The target was a bacterial cyclase, or one domain of it, with this sequence: MVTLMVFHEVDDVAHWLASPKREELFGPLGIKVRAFRDPQGSNRVGVLVETPDMDTWHAALQTDQALAAMKHDGVRPDTILELTEG

The starting binder was a nanobody of 126 residues: QVQLVESGGGLVQAGDSLRLSCAASGRTSSLHAMAWFRQAPGKEREFVAAIHLQILMTYYADSVRGRFTISKDNAKNTVNLRMNSLKSEDTAIYYCAARRGLGSRGFYDESTFDYWGQGTQVTVSS

Co-folded model of the target and the binder:
């Protein structure tokens, strides 16, 4: 298992937090995600990701399902920052 | 401190395919996204396609979705735009652009891109 952190902005934090799309996309692939939000109430969010490997993770993000999920959930894709364990 | 050099432009017939390449050099490890923009005569420069360099997701303007494919070379620092089913409306100067920082206004906003190539002309005759 590989652990990474992903940060990005969303259009609406409550909508994004409530969405089932992350579990629907990632659960079948053995990818676990935990959602985090900015305590100051900004549109910034974070996800702690546990994935079998980085190739599985990137392949999941390059699917039509992932694109649709990001659009539905209001993810701003140009804001995505991915950090791996040091 | 990043230089972008486009190549692959030219004159083609409607229906043809063409492949553009953008080679990035310099301090490229700081780049988070690369994109193609285009400018037709008398028009504003418009977004064509982008690729997020960490997660490798791709994004397209509606006018090119399904016809154009942006990809990153395995060797890194080179991004390609394969253009299929070209139309006269695709005639433009195509610019490669790169962004150091995270965006906040989408890939379509050219003002958020830090580095620009000189452009390569694509002309599609009917």
């Amino acid at each position: 298992m590989v652990t990474l952190m992903v940060f990005h902005e969303v259009d609406d934090v409550a909508h994004w937090l409530a969405s089932p799309k992350r579990e629907e996309l990632f659960g079948p692939l053995g990818i676990k995600v935990r959602a985090f939000r900015d305590p100051q109430g900004s549109n910034r969010v974070g996800v702690l990701v546990e994935t079998p490997d980085m190739d599985t993770w990137h392949a999941a993000l390059q699917t039509d399902q992932a694109l649709a999920a990001m659009k539905h959930d209001g993810v701003r894709p140009d804001t995505i920052l991915e950090l791996t364990e040091g | 401190q990043v230089q972008l050099v486009e190549s692959g432009g030219g004159l083609v017939q409607a229906g043809d395919s063409l492949r553009l390449s953008c080679a990035a050099s310099g301090r490229t490890s700081s780049l988070h996204a690369m994109a193609w923009f285009r400018q037709a005569p008398g028009k504003e420069r418009e977004f064509v396609a982008a690729i997020h360099l960490q997660i490798l997701m791709t994004y397209y303007a509606d006018s090119v979705r399904g016809r154009f494919t942006i990809s990153k070379d395995n060797a890194k620092n080179t991004v390609n735009l394969r253009m299929n089913s070209l139309k006269s409306e695709d005639t433009a100067i195509y610019y490669c652009a790169a962004r150091r920082g995270l965006g906040s206004r989408g890939f379509y906003d050219e003002s958020t891109f830090d580095y620009w190539g000189q452009g390569t002309q694509v002309t599609v005759s009917s």

Numbering runs sequentially along each chain, not by an antibody scheme. All structures and changes in binding were computed, and none was measured in the lab.

The site comprised target residues P77 to E82 and a neighbouring, mostly helical surface including H58, L61, Q62, L67 and M70. In the binder's CDR2 loop, H52 and Q54 hydrogen-bonded to the target backbone, while I55, M57 and Y59 rested on nonpolar side chains. In CDR3, L102 lay against target T79 and L81, and R99, G103, S104, G106 and F107 gathered around target D78. Each step was made on and compared with the best design so far, called the reference.

Step 1, L102G, gave a predicted loss. Leucine had covered target T79 and L81, and glycine has no side chain to do so. Lost packing or a looser loop may have been responsible, but the variant could not be placed reliably on the target.

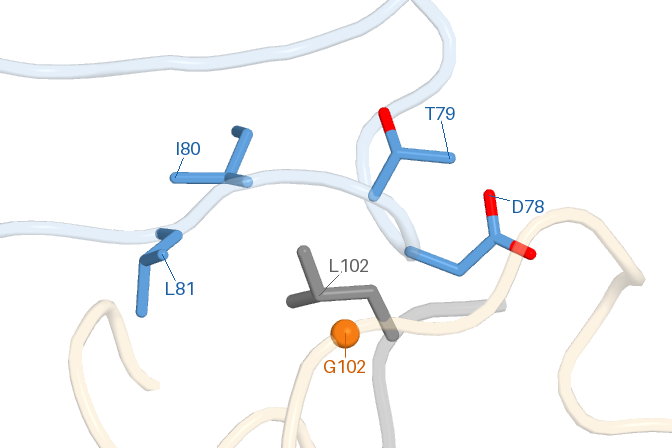
Binder L102G beside target D78 to L81, with the old side chain in gray, the new one in orange and target residues in blue. Here and below, any dashes link polar atoms that lie close in one sampled model; some don't hold up in repeat predictions, and the text doesn't count them.

In step 2, H52S/L102S, the modelled interface deteriorated sharply. Binder H52 had touched target I80 and hydrogen-bonded to its backbone. Serine is probably too short to replace either that ring or the leucine, although the new pose was uncertain and the two effects could not be separated.

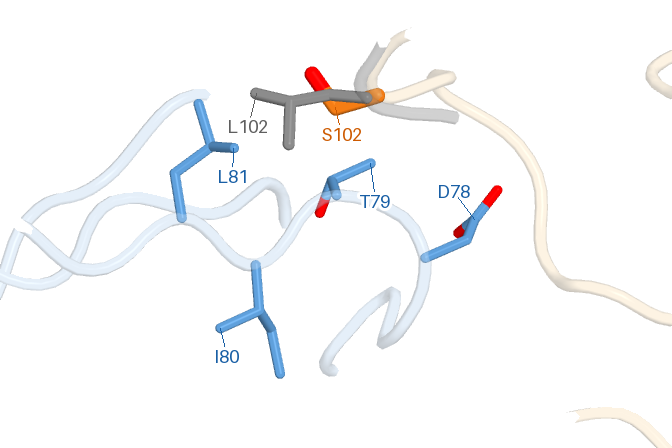
Binder L102S beside target D78, T79, I80 and L81.

Step 3, Q54K, was predicted to be strongly deleterious. Lysine might seem a good partner for target E82, but the glutamine had bonded to that residue's backbone. An amide both donates and accepts hydrogen bonds, whereas lysine only donates. With no dependable pose, this explanation remained tentative.

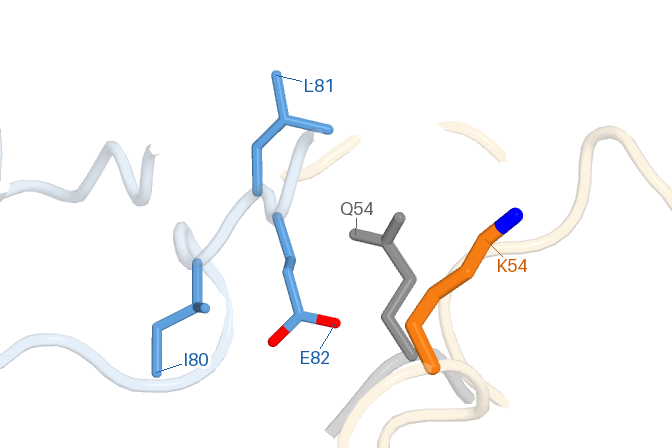
Binder Q54K, overlaid on the earlier pose, near target I80, L81 and E82.

Step 4 combined Q54R/G106D and produced a large predicted loss, again without a trustworthy pose. Another long cation had replaced the glutamine. In addition, binder G106, whose backbone had bonded to target D78, became an acid that might repel it.

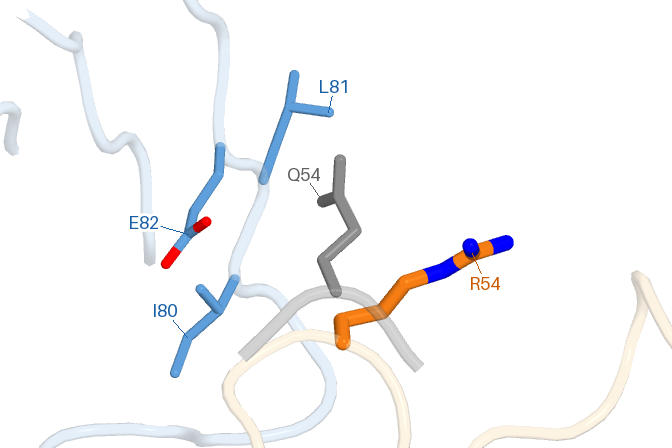
Binder Q54R near target I80, L81 and E82.

With S104P in step 5, the modelled interface deteriorated. The serine had used its backbone to hydrogen-bond to target D78. Proline lacks a backbone NH and restricts loop shape, either of which could have disrupted that bond, though the new contacts were unresolved.

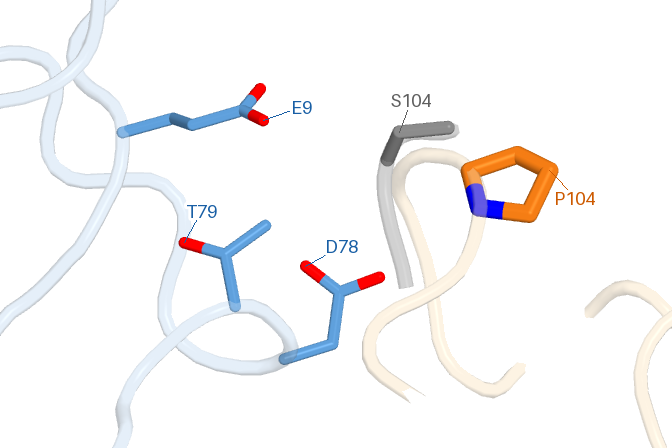
Binder S104P with target E9, D78 and T79.

Step 6, G106R, was predicted to be deleterious. A positive charge near target D78 looked complementary, yet no reliable pose emerged. The original contact came from the glycine's backbone, so the loop may have needed a small, flexible residue there.

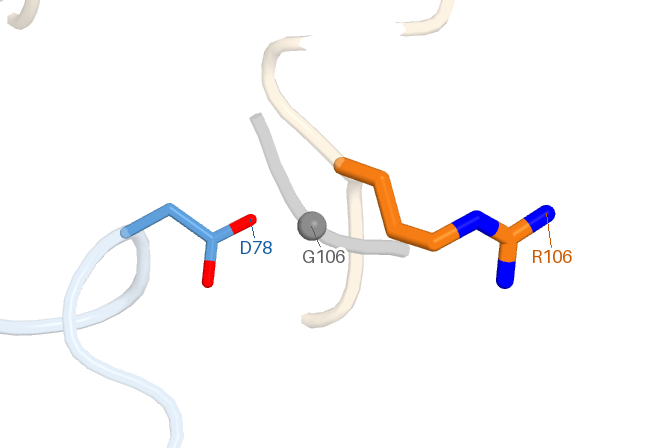
Binder G106R next to target D78.

Step 7, L102R, was predicted to be neutral and was not kept. Arginine still lay against target T79 and L81 and added a hydrogen bond to the T79 backbone, while binder H32 gained one to the backbone of target I80. Arginine's hydrocarbon stem plausibly stood in for leucine, but the added bonds brought no net advantage.

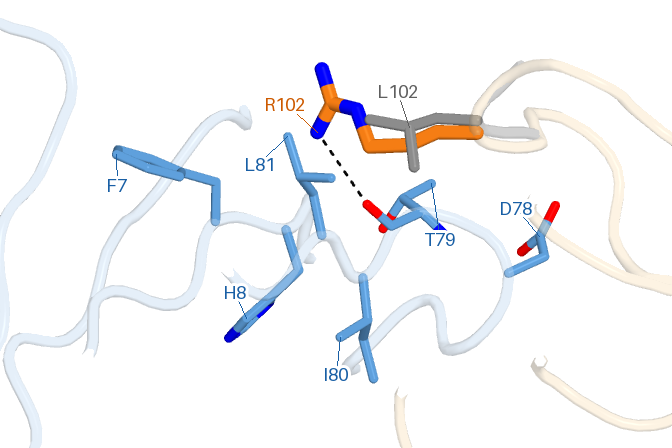
Binder L102R with target F7, H8 and D78 to L81.

Step 8, L102I, gave a predicted gain and became the reference. Isoleucine touched target T79 and L81 just as leucine had, so the contacts alone did not explain the result. Branching closer to the backbone may have fitted this surface better or steadied the loop.

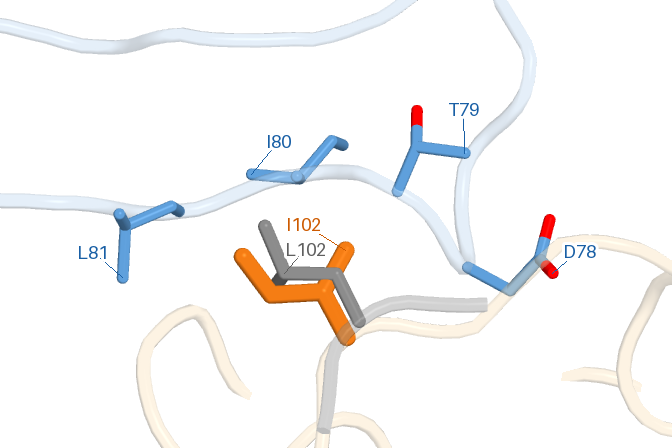
Binder L102I beside target D78, T79, I80 and L81.

In step 9, S104D led to a predicted loss. The aspartate only grazed target D78, and the backbone bonds to it from binder positions 104 and 105 disappeared. Binder I55 also left target E82, and binder M57 left target L61. A salt bridge from binder R99 to target D78, absent in the reference, returned without compensating. Repulsion between the acids may have disturbed the loop in this sequence context.

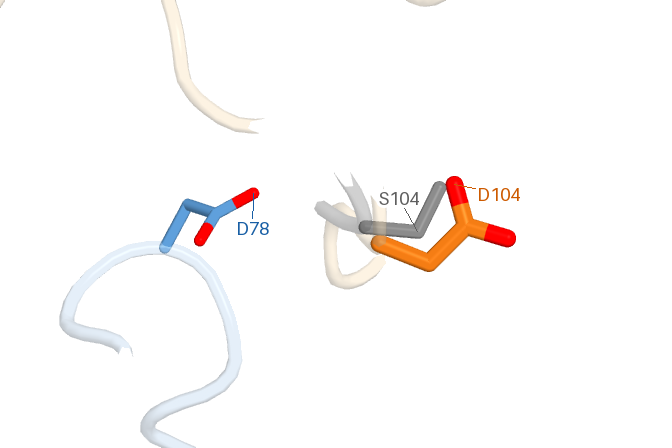
Binder S104D next to target D78.

Step 10 introduced L56Y/Y59F, and the modelled interface improved, so both were carried forward. Binder L56 had scarcely reached target Q62, whereas the larger tyrosine rested on target H58. Binder F59 kept the contact with target P77, and binder M57 gained one with target L67. Both the added ring and the removal of a hydroxyl near a nonpolar patch made chemical sense, but neither was tested alone.

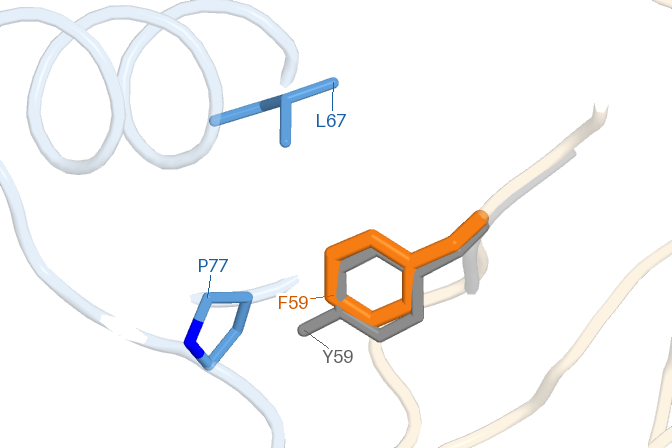
Binder Y59F near target L67 and P77.

Step 11, Y56E/F59D/F107A, was predicted to be highly deleterious. Binder E56 merely brushed target Q62, D59 found no stable partner, and A107 traded packing on target P77 and D78 for a backbone bond to D78. Binder M57 shifted from target L61 to P77, and at target D78, binder Y108 gained contact while R105 lost its bond. Stripping away these aromatic rings probably removed too much packing.

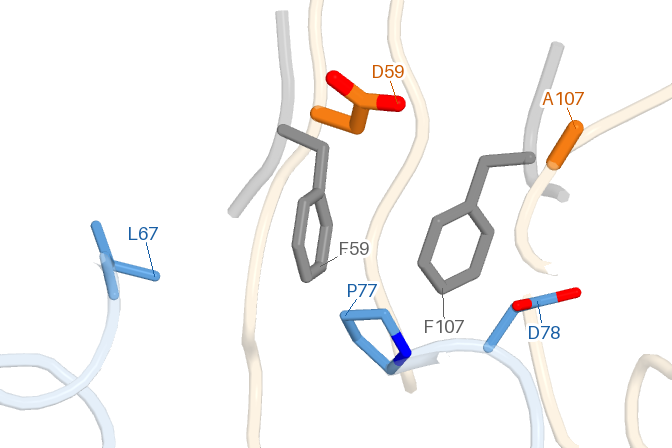
Binder F107A and F59D with target L67, P77 and D78.

Step 12, G103Y/F107L, brought a large predicted loss. The backbone bonds from binder residues 103, 104 and 105 to target D78 vanished, and the tyrosine hardly reached target T79. Binder L107 kept contact with target D78 but not P77. A bulky replacement for glycine may have distorted the loop, though F107L could also have contributed.

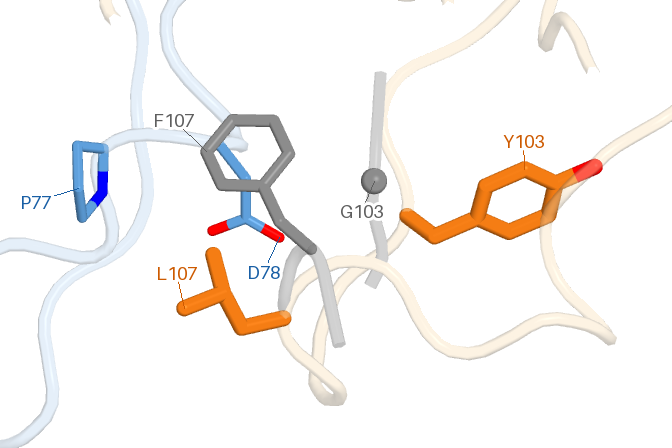
Binder F107L and G103Y with target P77 and D78.

In step 13, Y56L/F59Y/G101P, the modelled interface deteriorated severely and the pose became uncertain. The reversions undid step 10, removing the ring that had met target H58. Binder G101 had made no lasting contact, so any further cost from proline probably arose through loop shape.

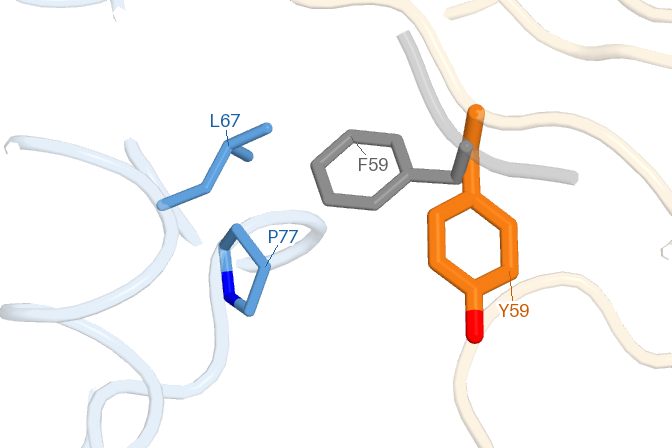
Binder F59Y near target L67 and P77.

Step 14, H32Y in CDR1, gave a large predicted loss. Tyrosine kept the histidine's bond to the backbone of target I80, leaned on that residue and also bonded to the backbone of target D78. However, binder G103 and S104 lost their bonds to D78, and binder M57 moved from target L61 to P77. The larger ring seemed to gain its contacts at the expense of its neighbours.

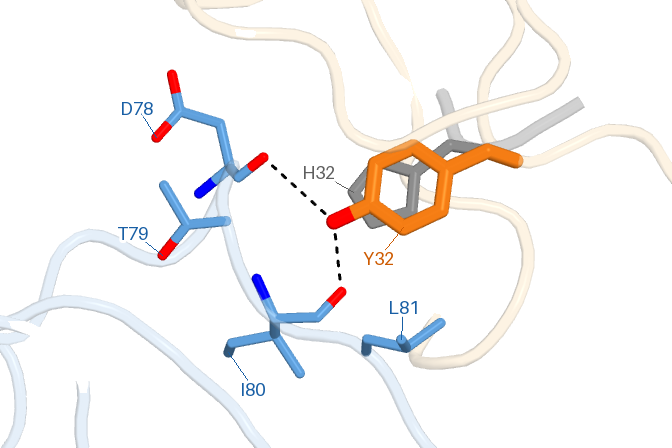
Binder H32Y beside target D78, T79, I80 and L81.

Step 15, I55G/I102A, was predicted to be strongly deleterious. In the reference, binder I55 had covered target L61 and I80, and binder I102 had met target T79. Truncating both presumably removed hydrophobic support from CDR2 and CDR3 together, and no credible pose remained.

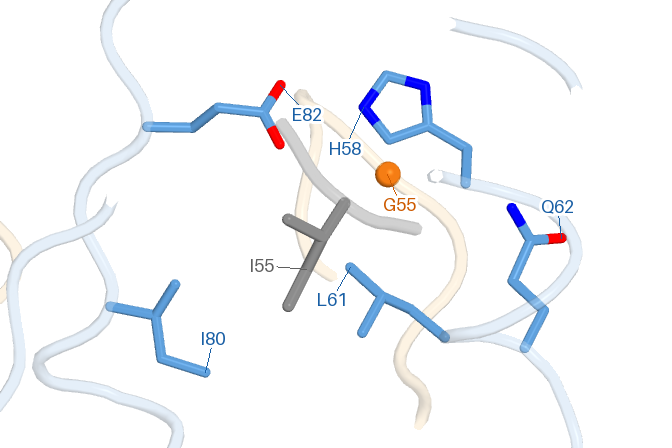
Binder I55G, overlaid on the earlier pose, with target H58, L61, Q62, I80 and E82.

With F59Y/I102K in step 16, the modelled interface deteriorated greatly. Lysine still touched target T79 and even formed a salt bridge with target E9. Tyrosine stayed on target P77, but binder M57 lost target L67. The cost of partly burying a charge or a hydroxyl may have outweighed the new ion pair, though the contacts did little to explain so large a change.

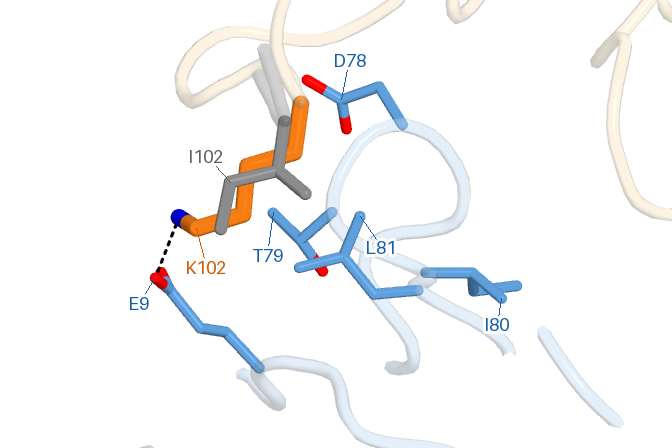
Binder I102K with target E9 and D78 to L81.

Step 17, H32M/S104D/F107H, was predicted to be beneficial and became the reference. Binder M32 exchanged a hydrogen bond to target I80 for nonpolar contact with target L81. Binder H107 gave up ring packing for a backbone bond to target D78, and D104 preserved the serine's bond. Binder R99 and Y108 made new contacts with D78, and binder F59 reached target L67. S104D had been a predicted loss alone, so its companions either accommodated it or outweighed it.

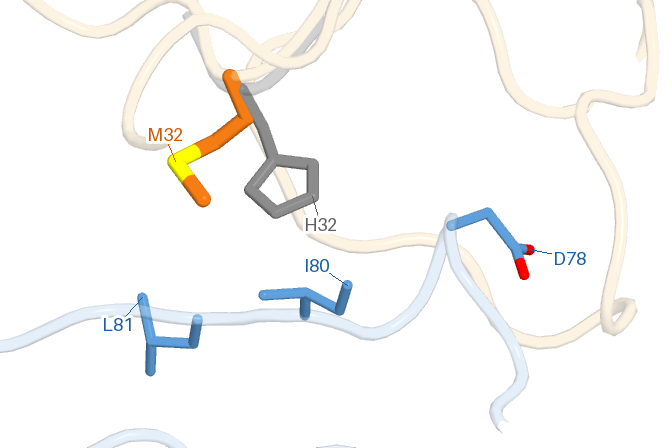
Binder H32M with target D78, I80 and L81.

Step 18, Y56L/I102L, produced a large predicted loss. Binder Y56 had lain against target H58 and Q62, whereas leucine only skimmed Q62. Binder L102 retained target T79 and L81, but binder F59 lost target L67, and binder R99 lost its bond to the target D78 backbone. This agreed with steps 8 and 10 without showing which reversion cost more.

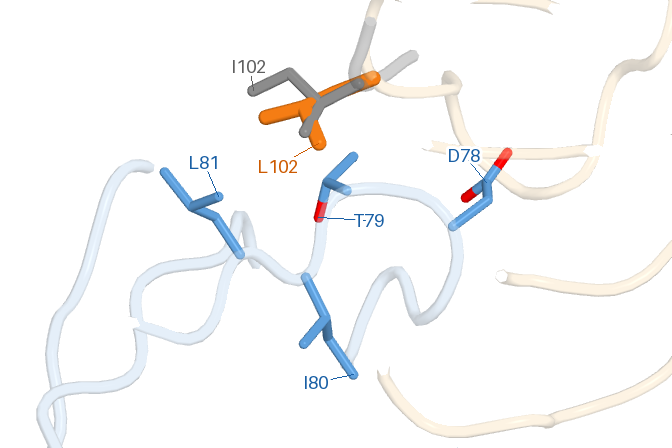
Binder I102L beside target D78, T79, I80 and L81.

The best design was therefore that of step 17, carrying H32M/L56Y/Y59F/L102I/S104D/F107H. It represented a large predicted gain over the start, with moderate confidence in the modelled interface.

Its sequence was: QVQLVESGGGLVQAGDSLRLSCAASGRTSSLMAMAWFRQAPGKEREFVAAIHLQIYMTFYADSVRGRFTISKDNAKNTVNLRMNSLKSEDTAIYYCAARRGIGDRGHYDESTFDYWGQGTQVTVSS

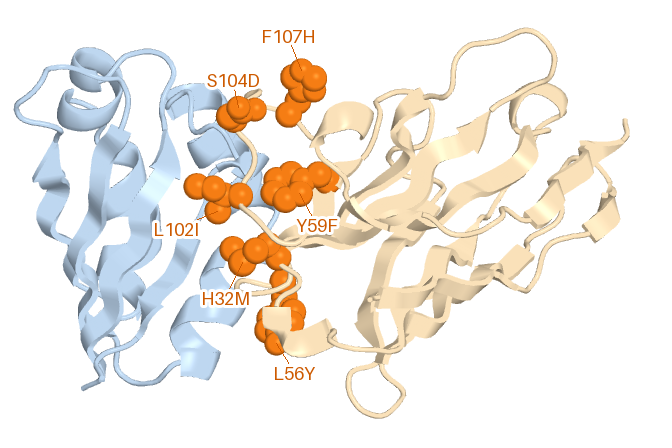
The final complex, with the target in pale blue, the binder in pale orange and side chains that differ from the start as orange spheres.

Overall, the predictions favored a binder that held target D78 with the backbone of CDR3 residues 103 to 107 and packed against the surrounding surface. They favored glycine at binder positions 103 and 106, while D104 and H107 were supported only together with M32. Binder position 102 needed enough side chain to cover target T79 and L81, with isoleucine the best tried, and binder M32 added nonpolar contact alongside it.

In CDR2, the favored pattern kept H52 and Q54 as hydrogen-bonding partners for the backbone of target I80 and E82. It placed hydrophobic I55 and M57 against target L61, I80 and M70, an aromatic Y56 against target H58 and Q62, and a nonpolar F59 ring against target L67 and P77. Several of these preferences rested on combined mutations.

The predictions argued against cations at binder position 54, proline at 104, tyrosine at 32, bulky or charged replacements for the glycines around target D78, and truncation of the hydrophobic contacts. They did not reward a new hydrogen bond or salt bridge for its own sake, and favored changes that left the backbone grip on target D78 intact.